The target is a DUF1801 domain-containing protein from Maritimibacter.

Target sequence: MAGKAETDDMKALAQRLVAIIHAALPDATLGQKWNAPSFAVAGRDLITLNLPPKGGQVRVIFHRGAKAKDTDTGARLIDEPEGRLTWPSDQRAIACFKLGEDIDGDWLSRVCQNWVRAAALG

Starting nanobody, numbered sequentially like the target: QVQLVESGGGLVQPGGRLRLSCAASGFTSPILLMQWYRQSPGTERELVAAILLDTGKTDYGDSVKGRFTISRDNAKTTVYLEMNSLKPEDTATYYCSAFSNFQFYWGRGTQVTVSS

Modelled complex:
Amino acid sequence: MAGKAETDDMKALAQRLVAIIHAALPDATLGQKWNAPSFAVAGRDLITLNLPPKGGQVRVIFHRGAKAKDTDTGARLIDEPEGRLTWPSDQRAIACFKLGEDIDGDWLSRVCQNWVRAAALG
Amino acid sequence: QVQLVESGGGLVQPGGRLRLSCAASGFTSPILLMQWYRQSPGTERELVAAILLDTGKTDYGDSVKGRFTISRDNAKTTVYLEMNSLKPEDTATYYCSAFSNFQFYWGRGTQVTVSS
Repeated sequence: MAGKAETDDMKALAQRLVAIIHAALPDATLGQKWNAPSFAVAGRDLITLNLPPKGGQVRVIFHRGAKAKDTDTGARLIDEPEGRLTWPSDQRAIACFKLGEDIDGDWLSRVCQNWVRAAALG
Repeated sequence: QVQLVESGGGLVQPGGRLRLSCAASGFTSPILLMQWYRQSPGTERELVAAILLDTGKTDYGDSVKGRFTISRDNAKTTVYLEMNSLKPEDTATYYCSAFSNFQFYWGRGTQVTVSS
């Protein structure tokens, strides 16, 4: 769906997001799940990025891995008062970033740090 | 064209040491991260060591901490894995990986065999 120029621009956006997340989480290990960058803390993958096939956005996916038990009761893993995350479930959240939008690096950094802290406690 | 070429693998006795090298060439975008993974038959690839090329920050898999050291050359085009106190369970194909332009690149691997 996306052309070559748009695909290159989406990769550049995704690379900036990876850099912001890595700077926010100096203790995280950057690795790979299904040919996508994934940040792990203490061996648990917690933050993954992808480029959806439709294009148009980069998704930063916050999760607790395949073995964590999850619910959908509204008791979200972190408090995110700006309402910028989408929550498929209590322990799975998605931040979307589009071409042409300013990246709020401070917000993303705080969300990443809060997520890792919350995932480690419970 | 992008290349990662591993070298330095071989056969070594338990308690021995080896030094692996991974030379990167042909990259047109900055390499942000280089890593060593390993894989034994019947297992998933596991992260062995990682280094951020701009800061030099390193990280290691739990099973190799204290025994292996990742480092880079001054030109940031080659990374090394110093492997000390080798054990039979370190036997694996060792792969170099680089992250650049939102893509992971892989070398062909080099075999390390630790056997008496």

All structures here were modelled, and every effect on binding was computed, not measured.

The first design combined L52Y in CDR2 with F104I in CDR3. In the starting nanobody, which served as the template, L52 lay against target H22, and F104 against target Q32 and P37. The design was predicted to bind more weakly. No reliable complex emerged, so neither the bulkier tyrosine nor the loss of the flat phenyl ring could be singled out as the cause.

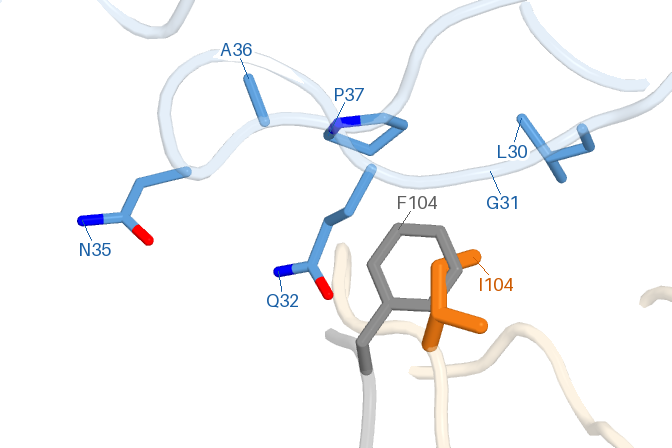
The F104I change near target Q32, N35, A36 and P37, with the old side chain gray, the new one orange and target residues blue. The close-ups each come from a single predicted structure, whose polar contacts are dashed; a bond that most other predictions lack is treated as absent in the text.

The second design made two CDR3 changes, F102Y and F104Y. F102 touched target K11, A14, P37, L49 and L51, and its backbone hydrogen-bonded to target Q15; F104 met target Q32 and P37. Predicted binding was weaker, and the model could not place the nanobody with confidence. Tyrosine adds a hydroxyl that needs room and a polar partner, which either site may have lacked.

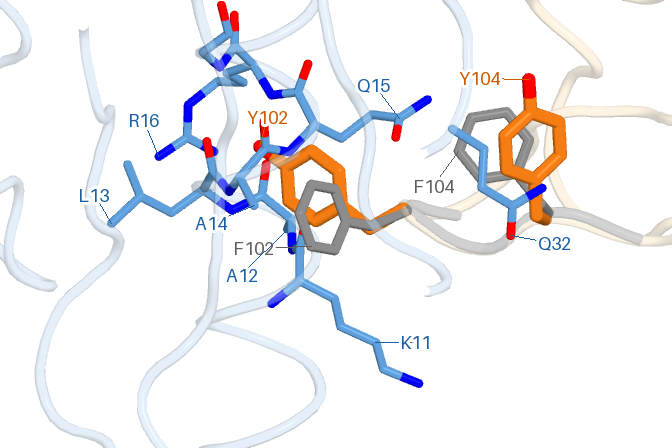
F102Y and F104Y with target K11, A14, Q15 and Q32.

Next, F102Q alone put a polar amide in place of the ring that reached from target K11, A14 and Q15 to P37, L49 and L51. This design was predicted to bind far more tightly. Q102 touched only target L51, but the whole nanobody shifted. Binder P30 met target K11, binder L33 reached target P37, and binder Q35 hydrogen-bonded to target Q32, while binder L47 and L52 left target T29 and H22, respectively. Despite its extensive contacts, the phenylalanine had probably held the nanobody in a less favorable orientation. The F102Q design became the template.

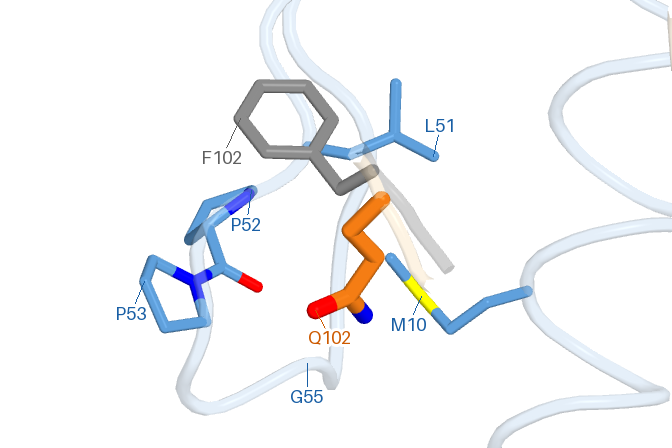
F102Q with target M10, L51, P52 and P53.

In CDR1, P30D was paired with L32W. Binder P30 rested on target K11, and binder L32 on target K11 and Q15. Much tighter binding was predicted. D30 formed a salt bridge with the lysine, apparently taking over from binder D54, which now hydrogen-bonded to target Q15. W32 spread across target K11, A14, Q15 and V18, and framework residue L47 gained contact with target G31. An acid suits the lysine's charge and a broad indole suits the face of a helix, although their separate contributions were unknown. Both changes entered the template.

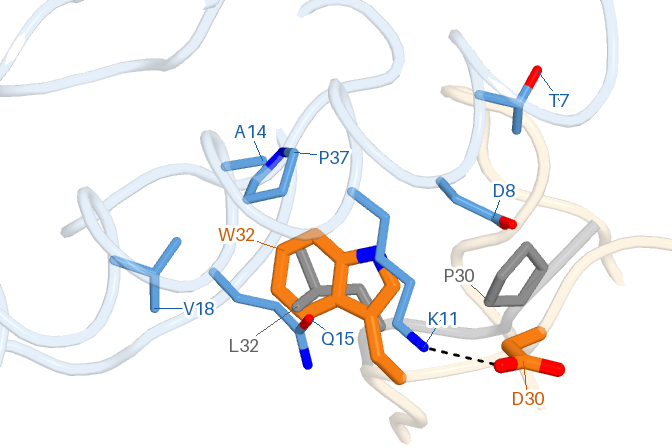
P30D and L32W with target D8, K11, A14, Q15 and V18.

W32I and F104L then exchanged two aromatic side chains for aliphatic ones. Binder W32 covered the target helix from K11 to V18. F104 by now lay along target Q32, N35, A36 and P37, with a backbone hydrogen bond to N35. The design was predicted to bind far more weakly, and its placement was uncertain. The smaller, branched side chains may have preserved hydrophobic character without supplying enough surface.

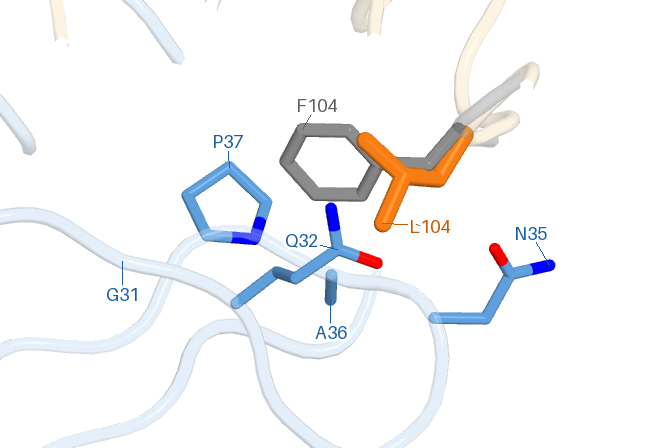
F104L with target Q32, N35, A36 and P37.

The following design joined K57Y in CDR2 to F104Y. K57 leaned on target H22, and F104 on target Q32 and N35 through P37. Predicted affinity fell sharply. With no dependable model of the complex, it was unclear whether the fault lay in replacing the flexible, charged lysine, in adding a hydroxyl at position 104, or in both.

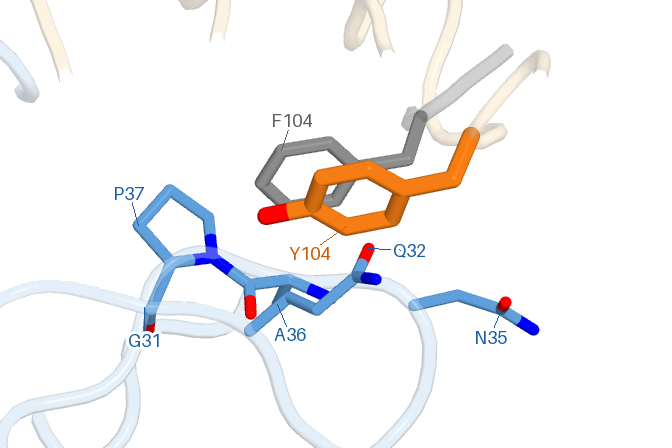
F104Y with target G31, Q32, N35 and P37.

F99L was a single change in CDR3, at a ring that contacted target P37 and L51. The result was far weaker predicted binding, with no well-defined docking position. Because nothing else had changed, hydrophobicity alone was evidently insufficient here. Aromatic faces pack well against proline rings, and leucine probably could not reproduce that fit.

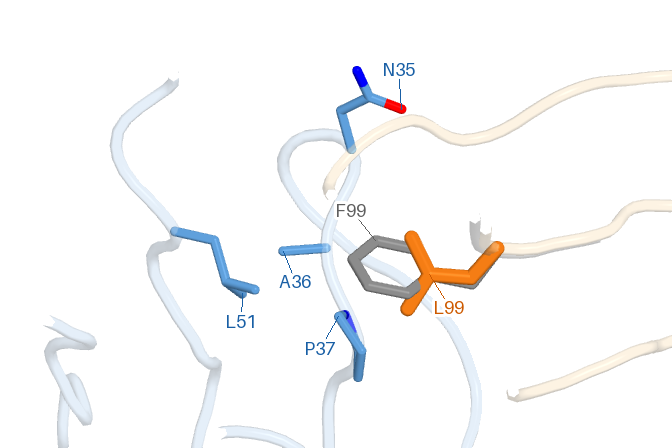
F99L with target A36, P37 and L51.

Another design combined F99Y with Q103D, also in CDR3. F99 spanned target P37 and L51, whereas Q103 only grazed target N35. The pair was predicted to bind much more weakly. D103 gained a hydrogen bond to N35, but Y99 kept only the proline contact. Lost nonpolar packing, or the cost of drawing water away from the new polar groups, may have outweighed the added bond.

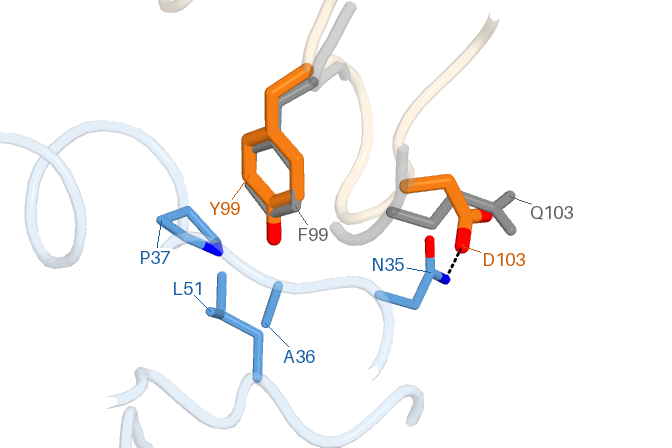
F99Y and Q103D with target N35, P37 and L51.

K57R was then tried with N101G in CDR3. K57 touched target H22, and N101 made only marginal contact with target T7. This design was predicted to bind more tightly. R57 still lay against H22, G101 just brushed target L51, and binder D30 came close to the like-charged target D8. These contacts did not explain the gain. Arginine's flat guanidinium group may have suited the histidine, or glycine may have eased the loop's conformation. Both changes were carried into the template.

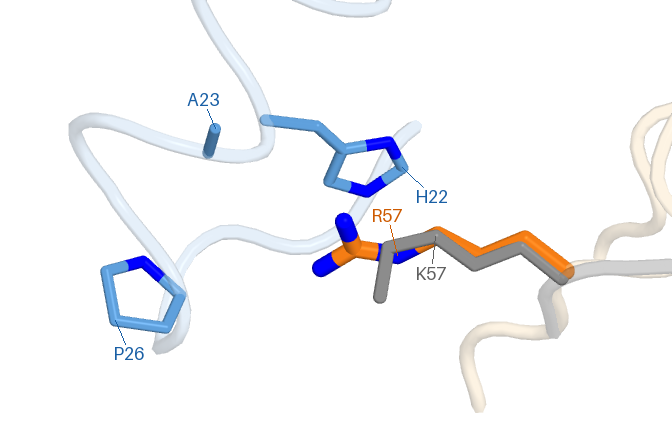
K57R with target H22, A23 and P26.

R57L and F104T removed the arginine beside target H22 and the ring along target Q32 and N35 through P37. The prediction was for far weaker binding. L57 touched target A19 and H22, but T104 scarcely reached Q32 and N35 and no longer made the backbone hydrogen bond. Binder W32, L52 and F99 lost target V18, L30 and L51, respectively, although W32 and binder L47 found other contacts. Threonine was probably too short to fill the ring's place, and the disturbance seemed to spread across the interface.

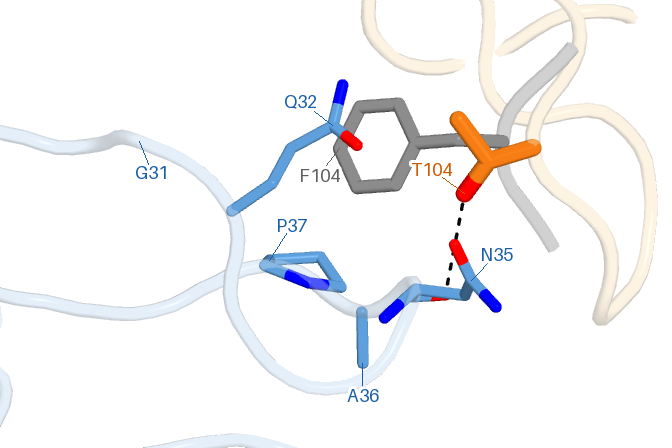
F104T with target Q32, N35, A36 and P37.

W32L and R57K restored two starting residues, replacing the tryptophan on target K11, A14, Q15 and V18 and the arginine on target H22. This combination was predicted to bind far more weakly than the template. K57 kept the histidine contact, but binder L32 touched only Q15. Binder L47, D54 and D59 also lost their links to target G31, Q15 and T29, respectively, and new contacts at target K4 and A36 did not compensate. Reduced coverage of the helix was the most visible explanation, though the lysine may have contributed.

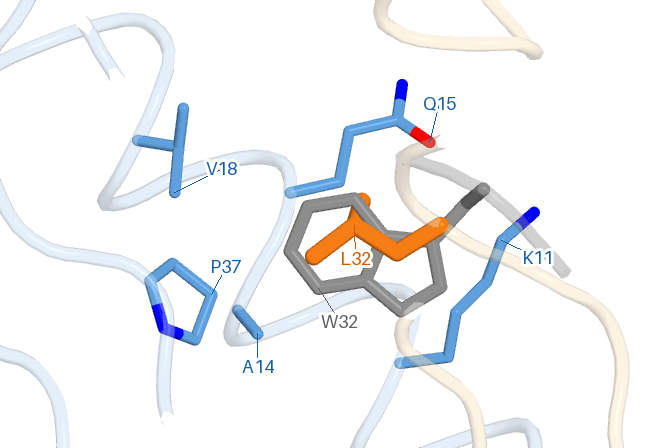
W32L with target K11, A14, Q15 and V18.

F99P and F104E changed the CDR3 rings that met at target P37, with F99 also reaching target L51 and F104 reaching target Q32, N35 and A36. Modelled binding weakened greatly, and no trustworthy arrangement of the two chains was found. Proline restricts the backbone, while glutamate would bring a charge to an uncharged patch. Either could have compounded the loss of aromatic packing.

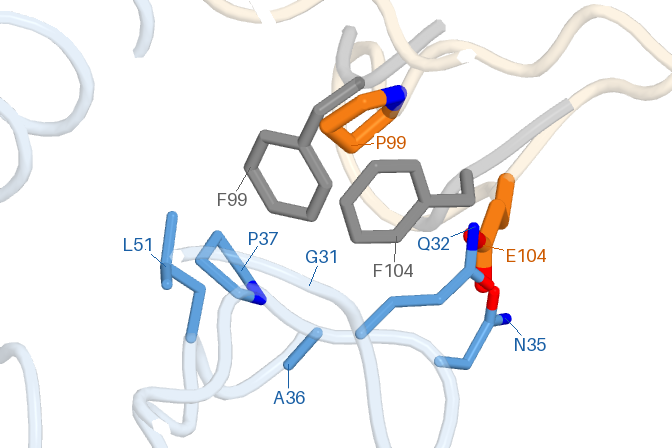
F99P and F104E with target Q32, N35, P37 and L51.

The next design carried L33T in CDR1 and D59E in CDR2. L33 sat against target L30 and P37. D59 touched target T29 and hydrogen-bonded to target H22 and the backbone of target L30. It was predicted that this design would bind much more weakly, and its orientation remained unresolved. Threonine offers less nonpolar surface than leucine. Glutamate keeps the charge of aspartate, but its extra methylene could have pushed the carboxylate out of hydrogen-bonding position.

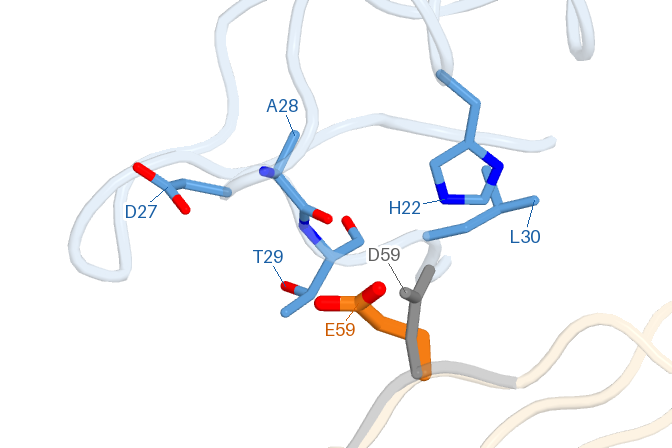
D59E with target H22, T29 and L30.

L33S and F104Q made two hydrophobic positions polar. L33 contacted target L30 and P37, while F104 covered the same proline together with target Q32, N35 and A36. Far weaker binding was predicted, without a credible model of the complex. A plausible reason was that neither serine nor glutamine could replace the nonpolar surface around the proline.

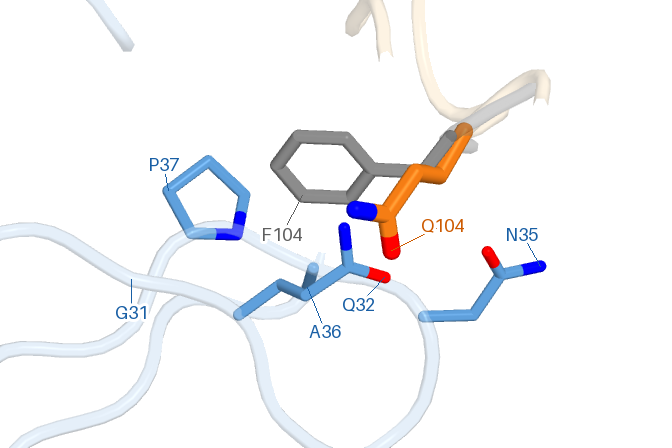
F104Q with target Q32, N35, A36 and P37.

F99Y and F104Y added a hydroxyl to the ring on target P37 and L51 and another to the ring along target Q32 and N35 through P37. The design was predicted to bind more weakly. Yet both tyrosines kept the old contacts, Y104 added a hydrogen bond to the backbone of target G31, binder Q102 reached target M10, and binder D30 moved away from target D8. The contacts therefore did not account for the decline. Partly burying the hydroxyls may have cost more than the new bond returned.

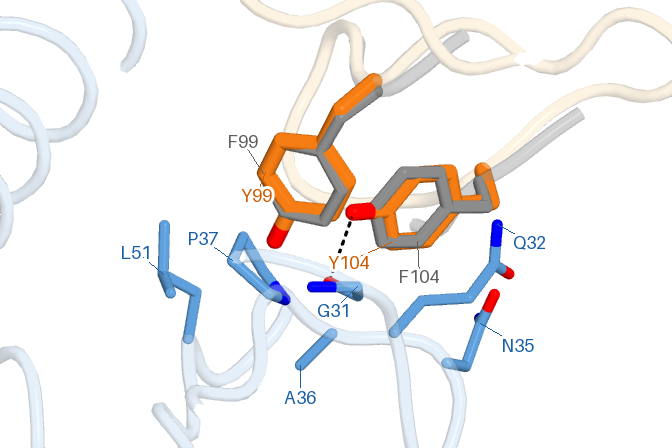
F99Y and F104Y with target G31, Q32, P37 and L51.

L33P was combined with F104L, altering the leucine on target L30 and P37 and the phenylalanine on target Q32, N35, A36 and P37. Predicted affinity dropped steeply, and the model settled on no convincing binding mode. Proline may have distorted CDR1, and leucine at position 104 would have offered the target less flat surface.

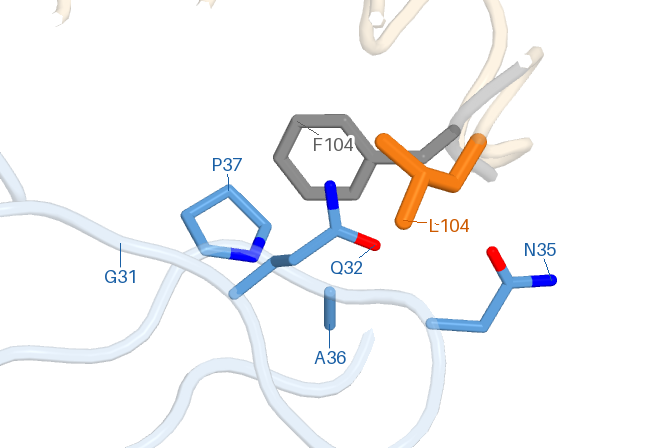
F104L with target Q32, N35, A36 and P37.

The single change F99W enlarged the ring that touched target P37 and L51. This design was predicted to bind about as tightly as the template. W99 kept both contacts and added target A36, while binder D30 lost its packing against target K11 and binder Q102 left target L51. Gains and losses may have cancelled. Set beside F99L, the result suggested that the site needed an aromatic ring but gained nothing from a larger one. The template kept F99.

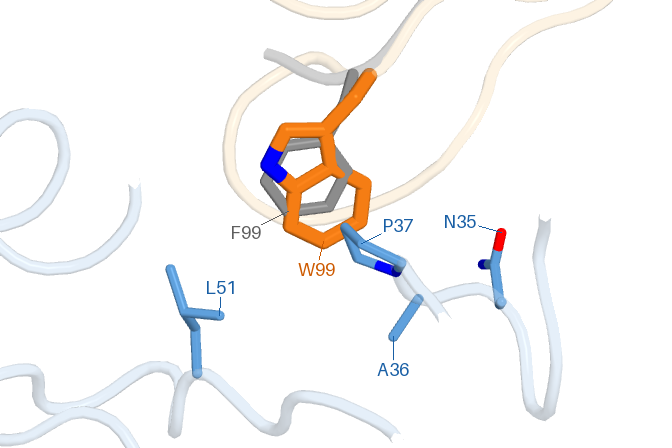
F99W with target A36, P37 and L51.

L52Y and Q103Y placed tyrosines where binder L52 lay on target V18 and L30 and where binder Q103 skimmed target N35. The computed outcome was much weaker binding. Y52 kept the leucine's contacts and hydrogen-bonded to target H22, as did binder R57. Y103 packed against N35, and binder Q102 reached target P52 and P53. However, binder W32, L47 and D59 lost their packing on target A14, G31 and T29, respectively. The larger side chains may have won local contacts by unseating the rest of the nanobody.

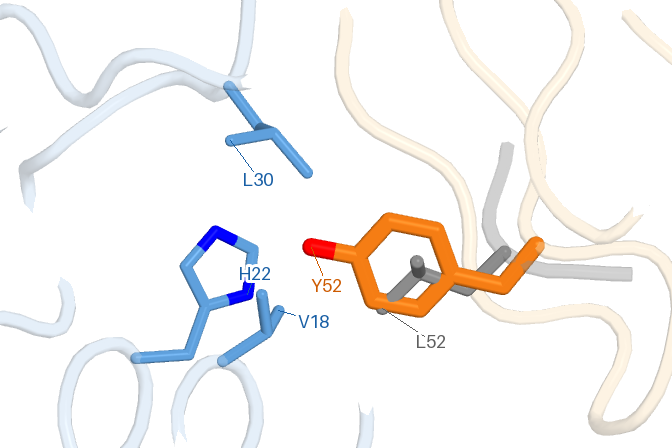
L52Y with target V18, H22 and L30.

W32L was also paired with R57Y, replacing the indole across target K11, A14, Q15 and V18 and the arginine against target H22. The design was predicted to bind far more weakly. Y57 both touched and hydrogen-bonded to H22, and binder F99 and Q102 reached target A36 and P53. But binder L32 covered only K11 and Q15, and binder Q35 and L47 let go of target G31. As in the earlier W32L design, leucine fell short of A14 and V18, a likely cause that could not be separated from the change at position 57.

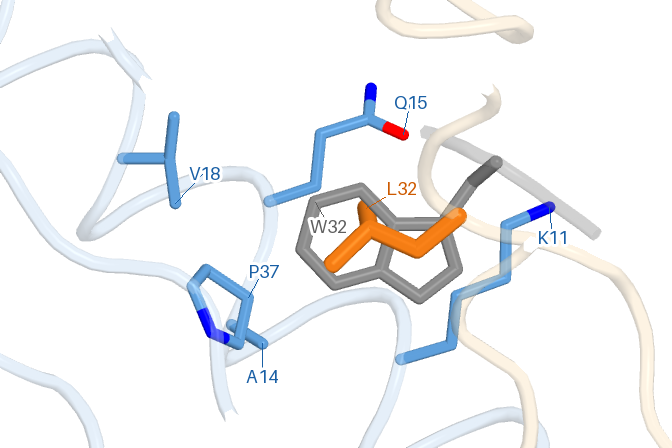
W32L with target K11, A14, Q15 and V18.

The best design overall was the template carrying P30D, L32W, K57R, N101G and F102Q. It was predicted to bind far more tightly than the starting nanobody, through a confidently modelled interface.

Final sequence: QVQLVESGGGLVQPGGRLRLSCAASGFTSDIWLMQWYRQSPGTERELVAAILLDTGRTDYGDSVKGRFTISRDNAKTTVYLEMNSLKPEDTATYYCSAFSGQQFYWGRGTQVTVSS

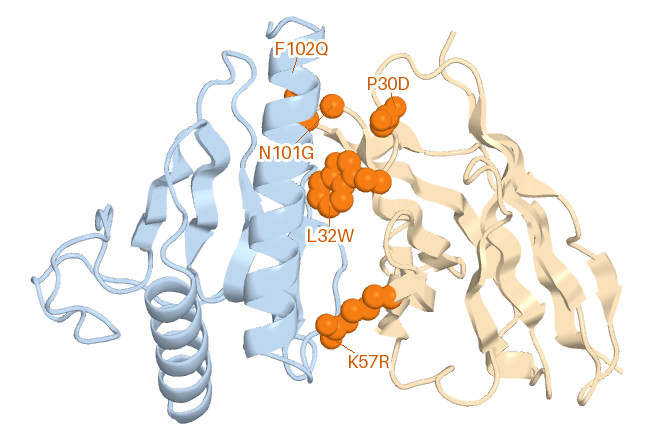
The final complex, with the target pale blue, the nanobody pale orange and side chains that differ from the start as orange spheres.

Against this target, the predictions favored a binder with broad aromatic surfaces: W32 across the target helix from K11 to V18, phenylalanine or tryptophan at position 99 on target P37 and L51, and F104 along target Q32 and N35 through P37. Binder L33 and L52 supplied compact hydrophobic packing around target L30. Polar side chains completed the fit, with binder D30 at target K11, D54 at target Q15, R57 and D59 at target H22, and Q35, Y37 and S97 hydrogen-bonding to target Q32. In CDR3, glutamine was strongly preferred to phenylalanine at position 102, and glycine at 101 accompanied a further predicted gain.

The predictions argued against shrinking the rings at binder positions 32, 99 and 104, putting a polar residue or proline at 33, lengthening D59, and introducing tyrosine at 52, 57, 99 or 104. Most of these changes were tested only in pairs, so the clearest evidence concerned positions 99 and 102. Throughout, an added hydrogen bond or contact was no guarantee of tighter predicted binding, especially when packing was lost elsewhere.